Sequence edits in a nanobody designed against an Agaricales thioesterase domain-containing protein

The target is a thioesterase domain-containing protein from Agaricales, or possibly one domain of it.

Target sequence: MATSTNAPPHALQHKGRPHFDTSQVAGNAPEEIKRVLGDPRTFFASFLKPGERPLNGFGKDIMERMTVTELSILQKAEEPEKMEGRAVLEVDVSEDMVNGGGNIHGGCSAFLIDMASSFALTALNLYETGRKHPSVSQSLNVVYHSPAAIGERIRLVNTTLTVGKRTESVRTESTPSFFNPLRIRFSLGSDQIWNVTHHRLVASGVHIKMMPSKPKANL

Starting nanobody, numbered sequentially along the chain: QVQLQESGGGLVQPGGSLRLSCAASGRISSDYSMSWFRQAPGKEREFVATASSIEGRTFYADSVQGRFTVSRDNAKNTVYLQMNSLKPEDTAVYYCAIGDFFSDYDSPDYWGQGTQVTVSS

Backbone model:
Amino acid sequence: MATSTNAPPHALQHKGRPHFDTSQVAGNAPEEIKRVLGDPRTFFASFLKPGERPLNGFGKDIMERMTVTELSILQKAEEPEKMEGRAVLEVDVSEDMVNGGGNIHGGCSAFLIDMASSFALTALNLYETGRKHPSVSQSLNVVYHSPAAIGERIRLVNTTLTVGKRTESVRTESTPSFFNPLRIRFSLGSDQIWNVTHHRLVASGVHIKMMPSKPKANL
Amino acid sequence: QVQLQESGGGLVQPGGSLRLSCAASGRISSDYSMSWFRQAPGKEREFVATASSIEGRTFYADSVQGRFTVSRDNAKNTVYLQMNSLKPEDTAVYYCAIGDFFSDYDSPDYWGQGTQVTVSS
Repeated sequence: MATSTNAPPHALQHKGRPHFDTSQVAGNAPEEIKRVLGDPRTFFASFLKPGERPLNGFGKDIMERMTVTELSILQKAEEPEKMEGRAVLEVDVSEDMVNGGGNIHGGCSAFLIDMASSFALTALNLYETGRKHPSVSQSLNVVYHSPAAIGERIRLVNTTLTVGKRTESVRTESTPSFFNPLRIRFSLGSDQIWNVTHHRLVASGVHIKMMPSKPKANL
Repeated sequence: QVQLQESGGGLVQPGGSLRLSCAASGRISSDYSMSWFRQAPGKEREFVATASSIEGRTFYADSVQGRFTVSRDNAKNTVYLQMNSLKPEDTAVYYCAIGDFFSDYDSPDYWGQGTQVTVSS
């Protein structure tokens, strides 16, 4: 059975991803990172394995309307040997985002923080490890400050505060001297939603994410 | 289609050095990272090193940091793994793999056949 009957001879093909014009994305992130994260649709599709169908997930229409306006890898002010990821996204508040009073629903603000924080974390992970890492939410804390009404534009400002890993006990093969750690990355991010139209803070949050543990191999 | 062929494996004494090569049949774009994985008998395949497409950066598993060096020659579609200060624990089949950064770190798009490295006292 042929594994690739239509590929150009002797050339690797991109995985079908369209060319993305990175010139509209501000910030100092490497161009490769801007190509991955600068288009939210491309980024979210990147979590699909070959052959998987995209789902109509929660908030899909909102995510597809968002624009990534900045991606940056910045030196941390208080820890200058460490880097932080920064991602800025924008979207207009529309009917599918509001409560009965025509202002952004608190649940939508939480969803936006939950979703948009992944851009900053992924940018940093790509920069620091060269690879995208799966992650799950551990906790999300949101404080609501002011409204944003239909037609107003909001800006999501997301930064990583810390990224770390944990080390598990060593394997027990003859001795515990051989160490095979689970790669658990956790992150703490600061996330803000700004009403750009009225220059007011709409919501702020802290999002803790971690890489899922892998099952141990029995020997 | 991309095919990967590893070479350079063999038998070496502890403390010795070995250099693996992996040639790709095809053009590898700058958007692809080339990586090395290894699998010891009875164990799961584990990450060893990556020559990333992002600014030419390299990354290493903790167990090999400081002893192994990964590099790539894009003109030859080849990635190399220089292994120094080899230990019996490094004994494994070493696999070359290619994936872009859209791929999960454990799921590269293409894999080689593997080359055996044996470090014996």

All structures and effects on binding are computed predictions, presumably reasonable estimates, and none has been measured.

(1) The first variant has tryptophan in place of Asp100 and glycine in place of Asp104, both in the binder's CDR3, and is predicted to improve binding greatly. Asp100 gives up a salt bridge to target Arg17, and Asp104 those to target Lys49 and Lys132. Trp100 rests against target Val36, while Gly104 only grazes target Gly130. The pose shifts: binder Phe102 leaves target Thr42 and gains Leu37, Leu126 and Lys132, while binder Asp31 and Ile54 lose contacts with target Arg35 and Glu32, respectively. Burial of nonpolar surface seems to outweigh the lost charge pairs, although neither edit can be credited alone. This variant becomes the parent sequence.

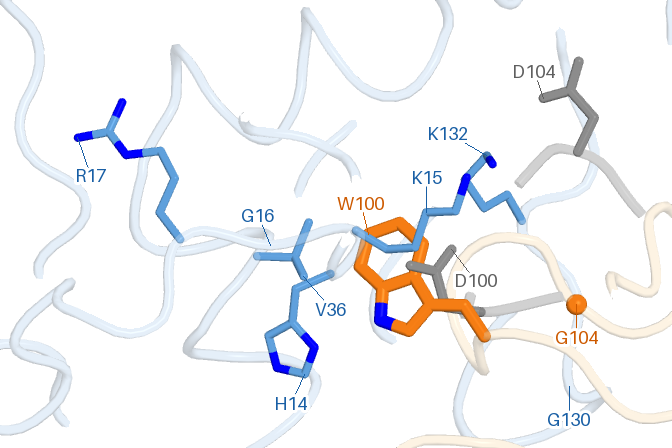
Tryptophan in place of Asp100 and glycine in place of Asp104, near target Arg17, Val36, Gly130 and Lys132, with old side chains gray, new ones orange and target residues blue. The close-ups each come from a single predicted structure, whose polar contacts are dashed; some don't hold up in repeat predictions, and the text doesn't count them.

(2) With leucine in place of Phe101 in CDR3, the modelled interface deteriorates. The phenyl ring lies against target Glu32, Ile33 and Val36, whereas leucine makes only glancing contacts. The binder shifts, regaining the salt bridge from its Asp31 to target Arg35 but losing that from its Asp62 to target Lys165, along with the contact of its Phe102 with target Phe43. A smaller, branched side chain probably covers this helical surface less well than a flat ring. Phe101 is retained.

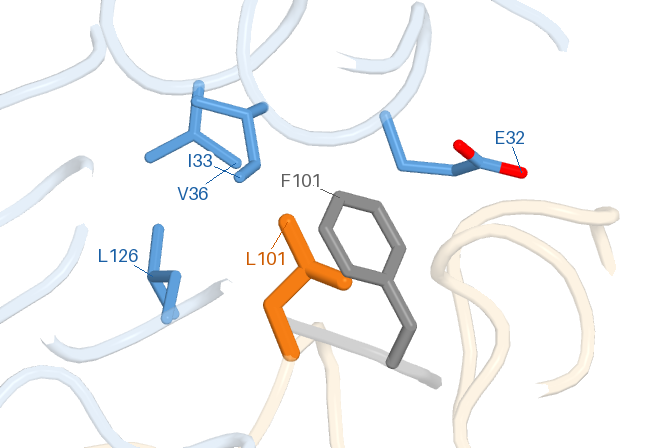
Leucine in place of Phe101, with target Glu32, Ile33, Val36 and Leu126.

(3) Tyrosine in place of Asp109 in CDR3 is predicted to impair binding severely. The aspartate has no persistent contact with the target, yet the variant cannot be placed on the target with confidence. Contacts do not explain this result; one possibility is that Asp109 supports the shape of the loop. The parent sequence is unchanged.

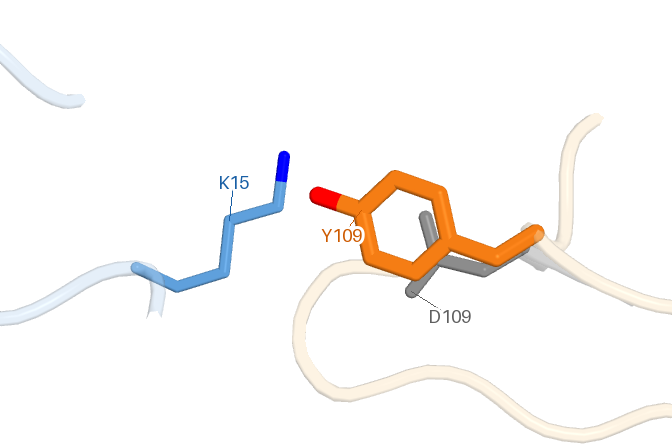
Tyrosine in place of Asp109, overlaid on the parent's pose beside target Lys15.

(4) A variant with leucine in place of Phe102 and glycine in place of Asp109 is far inferior by the score. In the parent sequence, Phe102 nestles among target Val36, Leu37, Phe43, Ser46, Leu126 and Lys132, and its backbone hydrogen-bonds to Lys132. The variant has no reliable pose. Leucine may underfill this largely hydrophobic site and glycine may loosen CDR3, but their effects cannot be separated. Both edits are dropped.

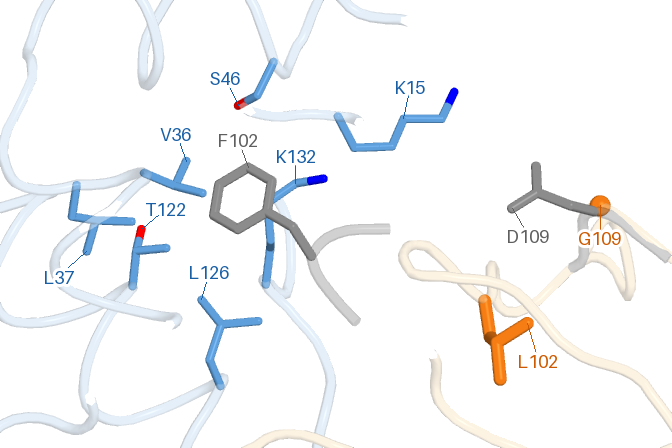
Leucine in place of Phe102 and glycine in place of Asp109, overlaid on the parent's pose with target Lys15, Val36, Leu37 and Leu126.

(5) Aspartate in place of Ser29 in CDR1, together with arginine in place of Phe102, makes the modelled interface deteriorate sharply. Ser29 has no stable target partner to lose, whereas the arginine brings a charge to the nonpolar site occupied by Phe102. The cost of burying that charge could explain why no dependable pose emerges, though the aspartate may contribute. Neither edit is kept.

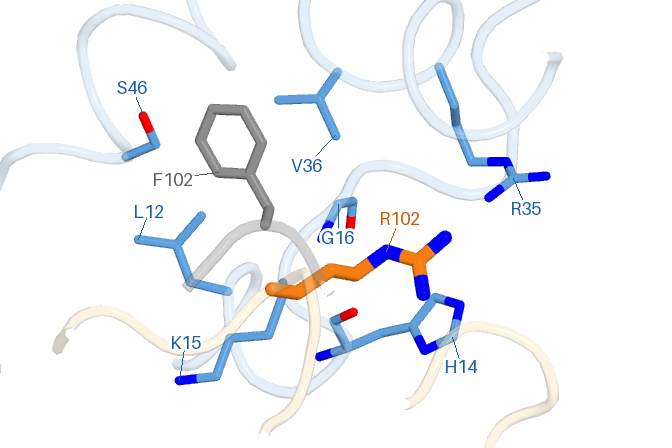
Arginine in place of Phe102, overlaid on the parent's pose with target Arg35, Val36 and Ser46.

(6) Alanine in place of Arg57 in CDR2 is predicted to impair binding greatly. The arginine lies against target Tyr127 and hydrogen-bonds to it, including to its backbone. A methyl side chain offers neither the reach nor the hydrogen-bond donors, and the binder's placement becomes uncertain. This single edit suggests that Arg57 is an anchor, and the arginine stays.

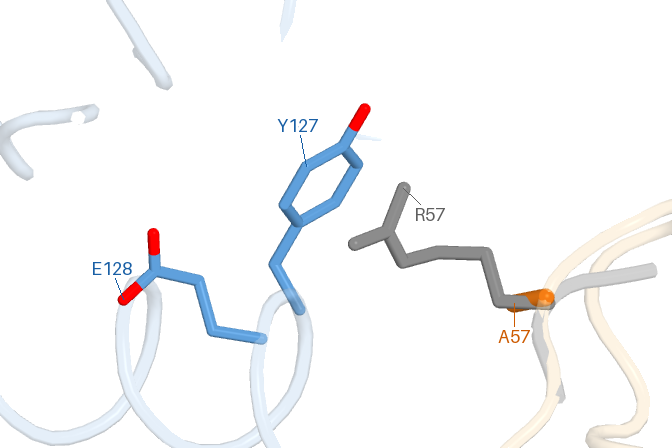
Alanine in place of Arg57, overlaid on the parent's pose with target Tyr127 and Glu128.

(7) The next variant combines proline in place of Ile54 in CDR2 with glutamate in place of Asp106 in CDR3, and is far inferior by the score. Ile54 fits against target Pro30, Ile33 and Leu126, while Asp106 contacts target Arg131 and forms a salt bridge with it. No trustworthy pose is found after the edits. Proline could distort CDR2, and glutamate, though equally charged, could be too long for the bridge. Either may be responsible, and both are discarded.

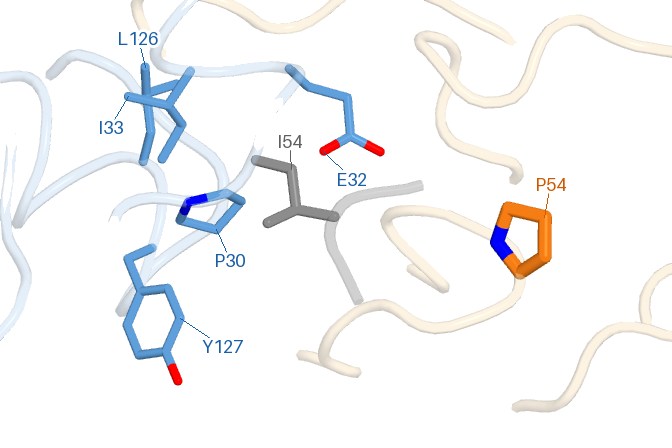
Proline in place of Ile54, overlaid on the parent's pose with target Pro30, Ile33 and Leu126.

(8) With phenylalanine in place of Ser29 in CDR1, the modelled interface improves. The serine makes no lasting contact, and the new ring just brushes target Lys15. Elsewhere, binder Tyr32 comes to rest on target His14, and binder Asp62 loses its salt bridge to target Lys165. Because the direct contact is so light, the gain may reflect how CDR1 as a whole settles against the target. Phe29 joins the parent sequence.

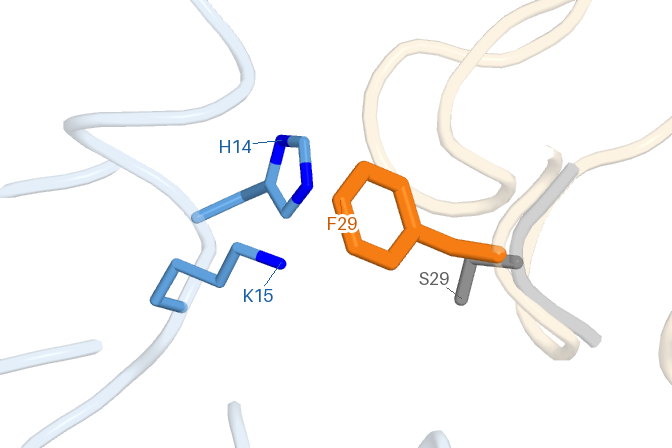
Phenylalanine in place of Ser29, with target His14 and Lys15.

(9) Asparagine in place of Tyr32 in CDR1, paired with lysine in place of Asp109, is predicted to impair binding severely. The first edit removes the ring that meets target His14, and the second reverses a charge that has no regular partner on the target. The variant yields no credible pose, so lost packing cannot be distinguished from a disturbance within the binder. The parent sequence stands.

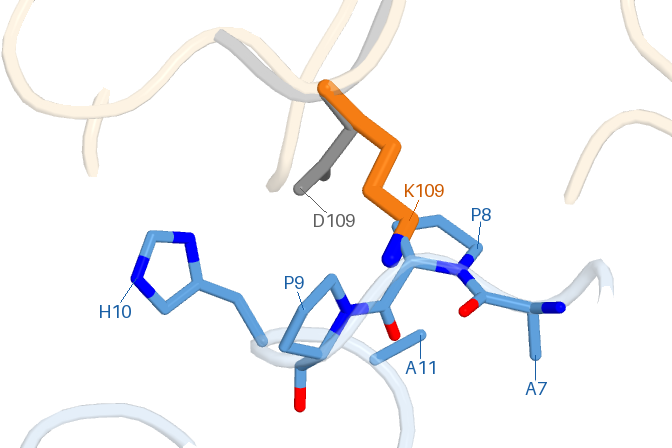
Lysine in place of Asp109, overlaid on the parent's pose with target Ala7 through Ala11.

(10) Glutamine in place of Arg57 gives a variant that is much inferior by the score. Glutamine can donate hydrogen bonds, but it is shorter than arginine and uncharged, and the binder no longer has a well-defined position. Taken with the alanine variant, this suggests that polarity alone is insufficient, and that holding target Tyr127 draws on arginine's length and flat guanidinium group. The edit is not carried forward.

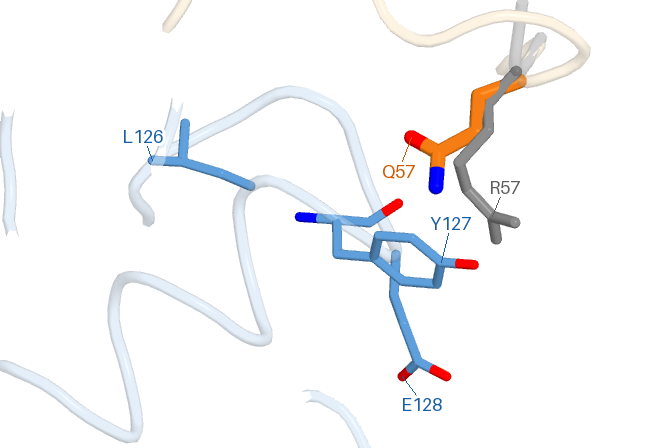
Glutamine in place of Arg57, overlaid on the parent's pose with target Leu126, Tyr127 and Glu128.

(11) With arginine in place of Tyr32, the modelled interface deteriorates greatly. An aromatic ring against target His14 gives way to a flexible, charged chain, and the pose becomes unreliable. Here the edit at position 32 is isolated, although it remains unclear whether tyrosine matters for that contact or for supporting the binder's own loops. Tyr32 is kept.

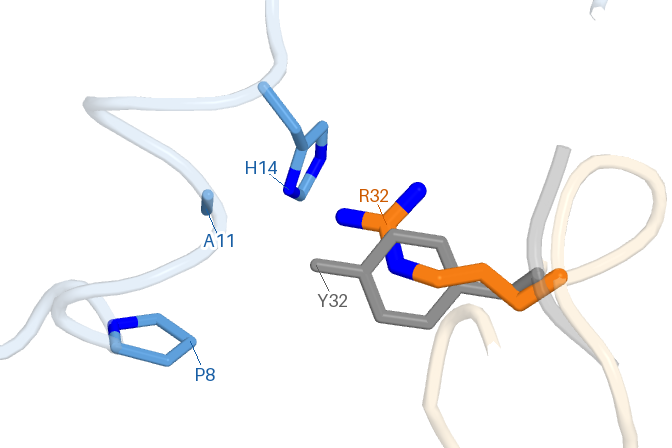
Arginine in place of Tyr32, overlaid on the parent's pose with target Pro8, Ala11 and His14.

(12) Tyrosine in place of Phe101 is predicted to impair binding strongly. The edit adds only a hydroxyl to the ring that meets target Glu32, Ile33 and Val36, yet no convincing pose remains. The hydroxyl may lack room or a hydrogen-bond partner. Since leucine also fares worse, the position appears to favor a side chain that is both aromatic and nonpolar, and the parent sequence keeps phenylalanine.

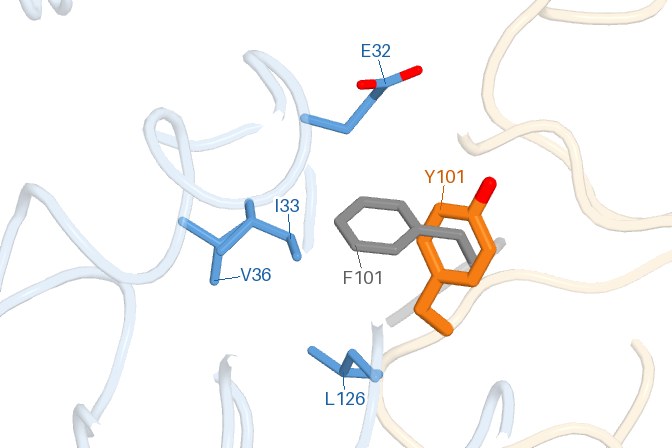
Tyrosine in place of Phe101, overlaid on the parent's pose with target Glu32, Ile33 and Val36.

(13) A variant carrying arginine in place of Trp100 and glutamate in place of Asp106 is far inferior by the score. In the parent sequence, Trp100 leans on target His14 and Val36, and Asp106 pairs with target Arg131; the variant's placement is too uncertain to assign contacts. Arginine would plausibly suit the valine less well than an indole does. However, the glutamate also occurs in the unfavorable seventh variant, so the loss cannot be assigned to arginine alone. Neither edit is adopted.

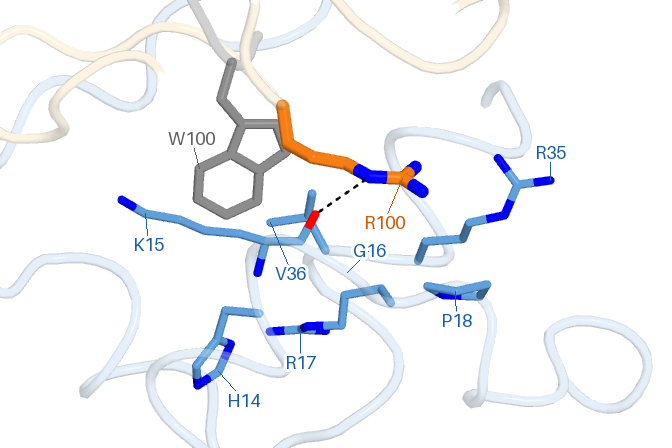
Arginine in place of Trp100, with target His14, Arg17, Arg35 and Val36.

(14) When CDR3 has arginine in place of Ser103 and glutamate in place of Asp109, the modelled interface deteriorates severely. Ser103 only skims target Lys132 and Asp109 has no consistent partner, so lost contacts hardly account for the absence of a reliable pose. Crowding beside binder Phe102 and a change in loop shape are both possible. The parent sequence is retained.

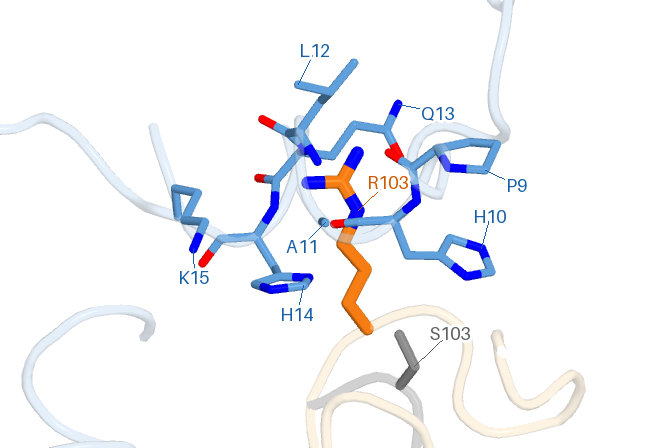
Arginine in place of Ser103, overlaid on the parent's pose with target Pro9 through Lys15.

(15) Proline in place of Tyr105 in CDR3 is predicted to improve binding. Proline sits against target Arg131, as the tyrosine does, and the binder's framework residue Phe47 now reaches that arginine too. Binder Asp106 loses its packing against Arg131 but keeps the salt bridge, while binder Tyr32 and Phe102 lose contact with target His14 and Thr122, respectively. Proline may stiffen the loop in a suitable shape, or its smaller ring may make room for Phe47. Pro105 enters the parent sequence.

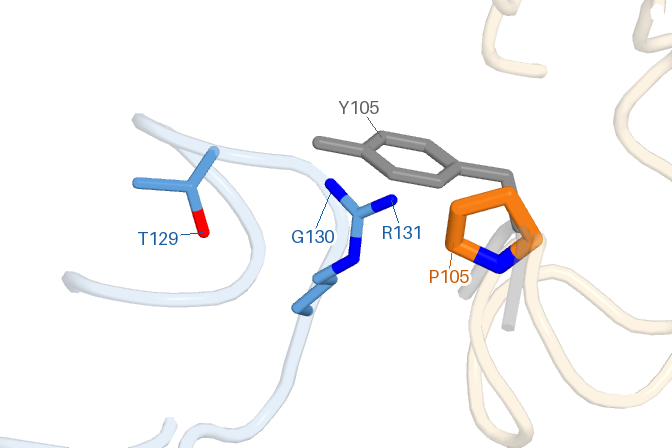
Proline in place of Tyr105, with target Thr129, Gly130 and Arg131.

(16) Leucine in place of Phe102, combined with tyrosine in place of Asp109, is far inferior by the score. The ring that reaches target Val36, Leu37, Phe43 and Leu126 is removed, and the binder cannot be positioned reliably. Poorer filling of that site is plausible, but tyrosine at 109 is damaging alone in the third variant, so the cost of leucine remains unknown. Both edits are set aside.

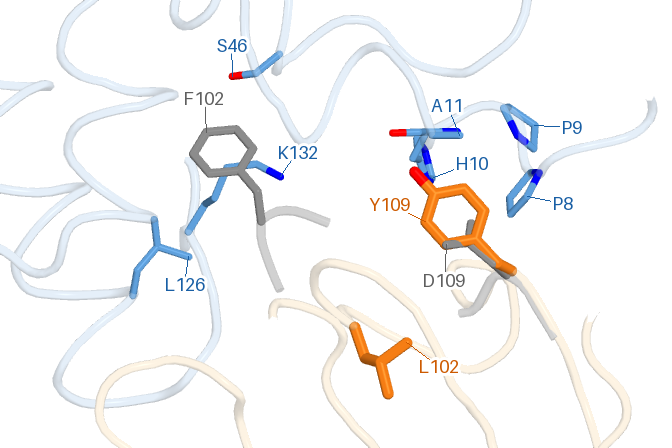
Leucine in place of Phe102 and tyrosine in place of Asp109, overlaid on the parent's pose with target His10, Ser46, Leu126 and Lys132.

(17) Tyrosine in place of Asp109, now alone in a parent sequence containing Phe29 and Pro105, is predicted to impair binding greatly. As in the third variant, the aspartate has no enduring target contact and its replacement leaves the pose undetermined. The same result in two backgrounds supports an indirect role that the contacts do not reveal. Asp109 stays.

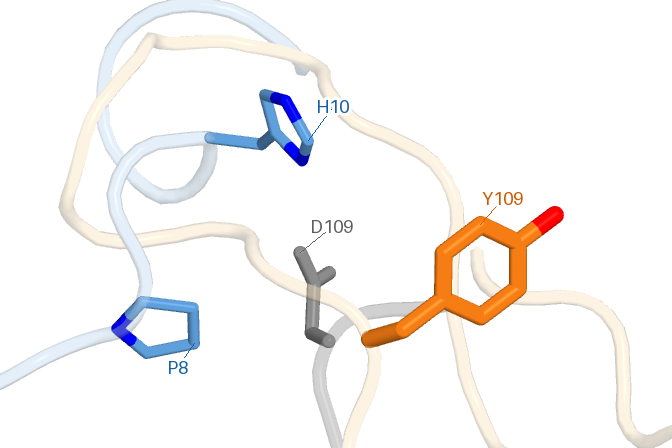
Tyrosine in place of Asp109, overlaid on the parent's pose with target Pro8 and His10.

The best design overall is the fifteenth variant, with phenylalanine in place of Ser29, tryptophan in place of Asp100, glycine in place of Asp104 and proline in place of Tyr105. It is far superior to the starting nanobody by the score, and its interface is predicted with moderate confidence.

Final sequence: QVQLQESGGGLVQPGGSLRLSCAASGRIFSDYSMSWFRQAPGKEREFVATASSIEGRTFYADSVQGRFTVSRDNAKNTVYLQMNSLKPEDTAVYYCAIGWFFSGPDSPDYWGQGTQVTVSS

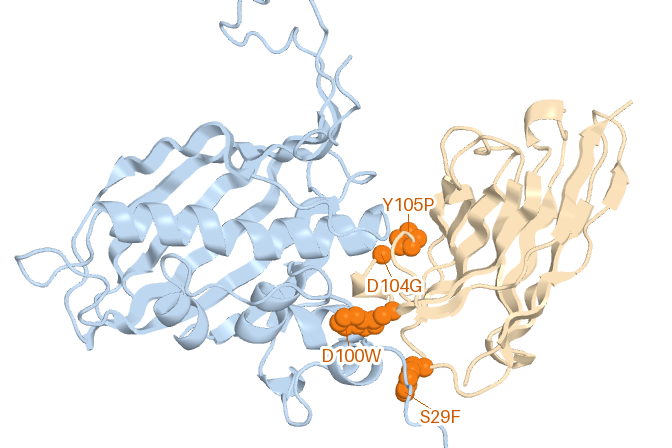
The whole final complex, with the target pale blue, the binder pale orange and side chains that differ from the start as orange spheres.

Against this target, the predictions favor a run of aromatic residues in CDR3 laid on a largely nonpolar helical surface. Binder Trp100 meets target His10 and Val36, and binder Phe101 covers target Glu32 and Ile33, where it is preferred to both leucine and tyrosine. Binder Phe102 sits among target Val36, Leu37, Phe43, Ser46 and Leu126, with a backbone hydrogen bond to target Lys132. Its importance is inferred mainly from these contacts, since it is never edited alone.

Around this core, the predictions favor arginine at binder position 57 to hold target Tyr127, which binder Glu55 also engages. Nonpolar side chains complete the CDR2 contact, with Ile54 on target Pro30, Ile33 and Tyr127, and Phe59 along target Glu128 to Gly130. Target Arg131 is met by packing from binder Phe47 and Pro105 and by the negative charge of Asp106. In CDR1, phenylalanine is preferred to serine at position 29, where it finally rests on target His14.

The edits to avoid, by these predictions, are those that shorten the binder's Arg57, alter the ring of Phe101, or replace Tyr32 or Asp109, even though the latter two make no steady target contact in the final model. Arginine at binder position 100, 102 or 103, proline at 54 and glutamate at 106 are also suspect, though only from paired edits. Salt bridges need not all be preserved, as the largest predicted gain gives up several while extending hydrophobic packing.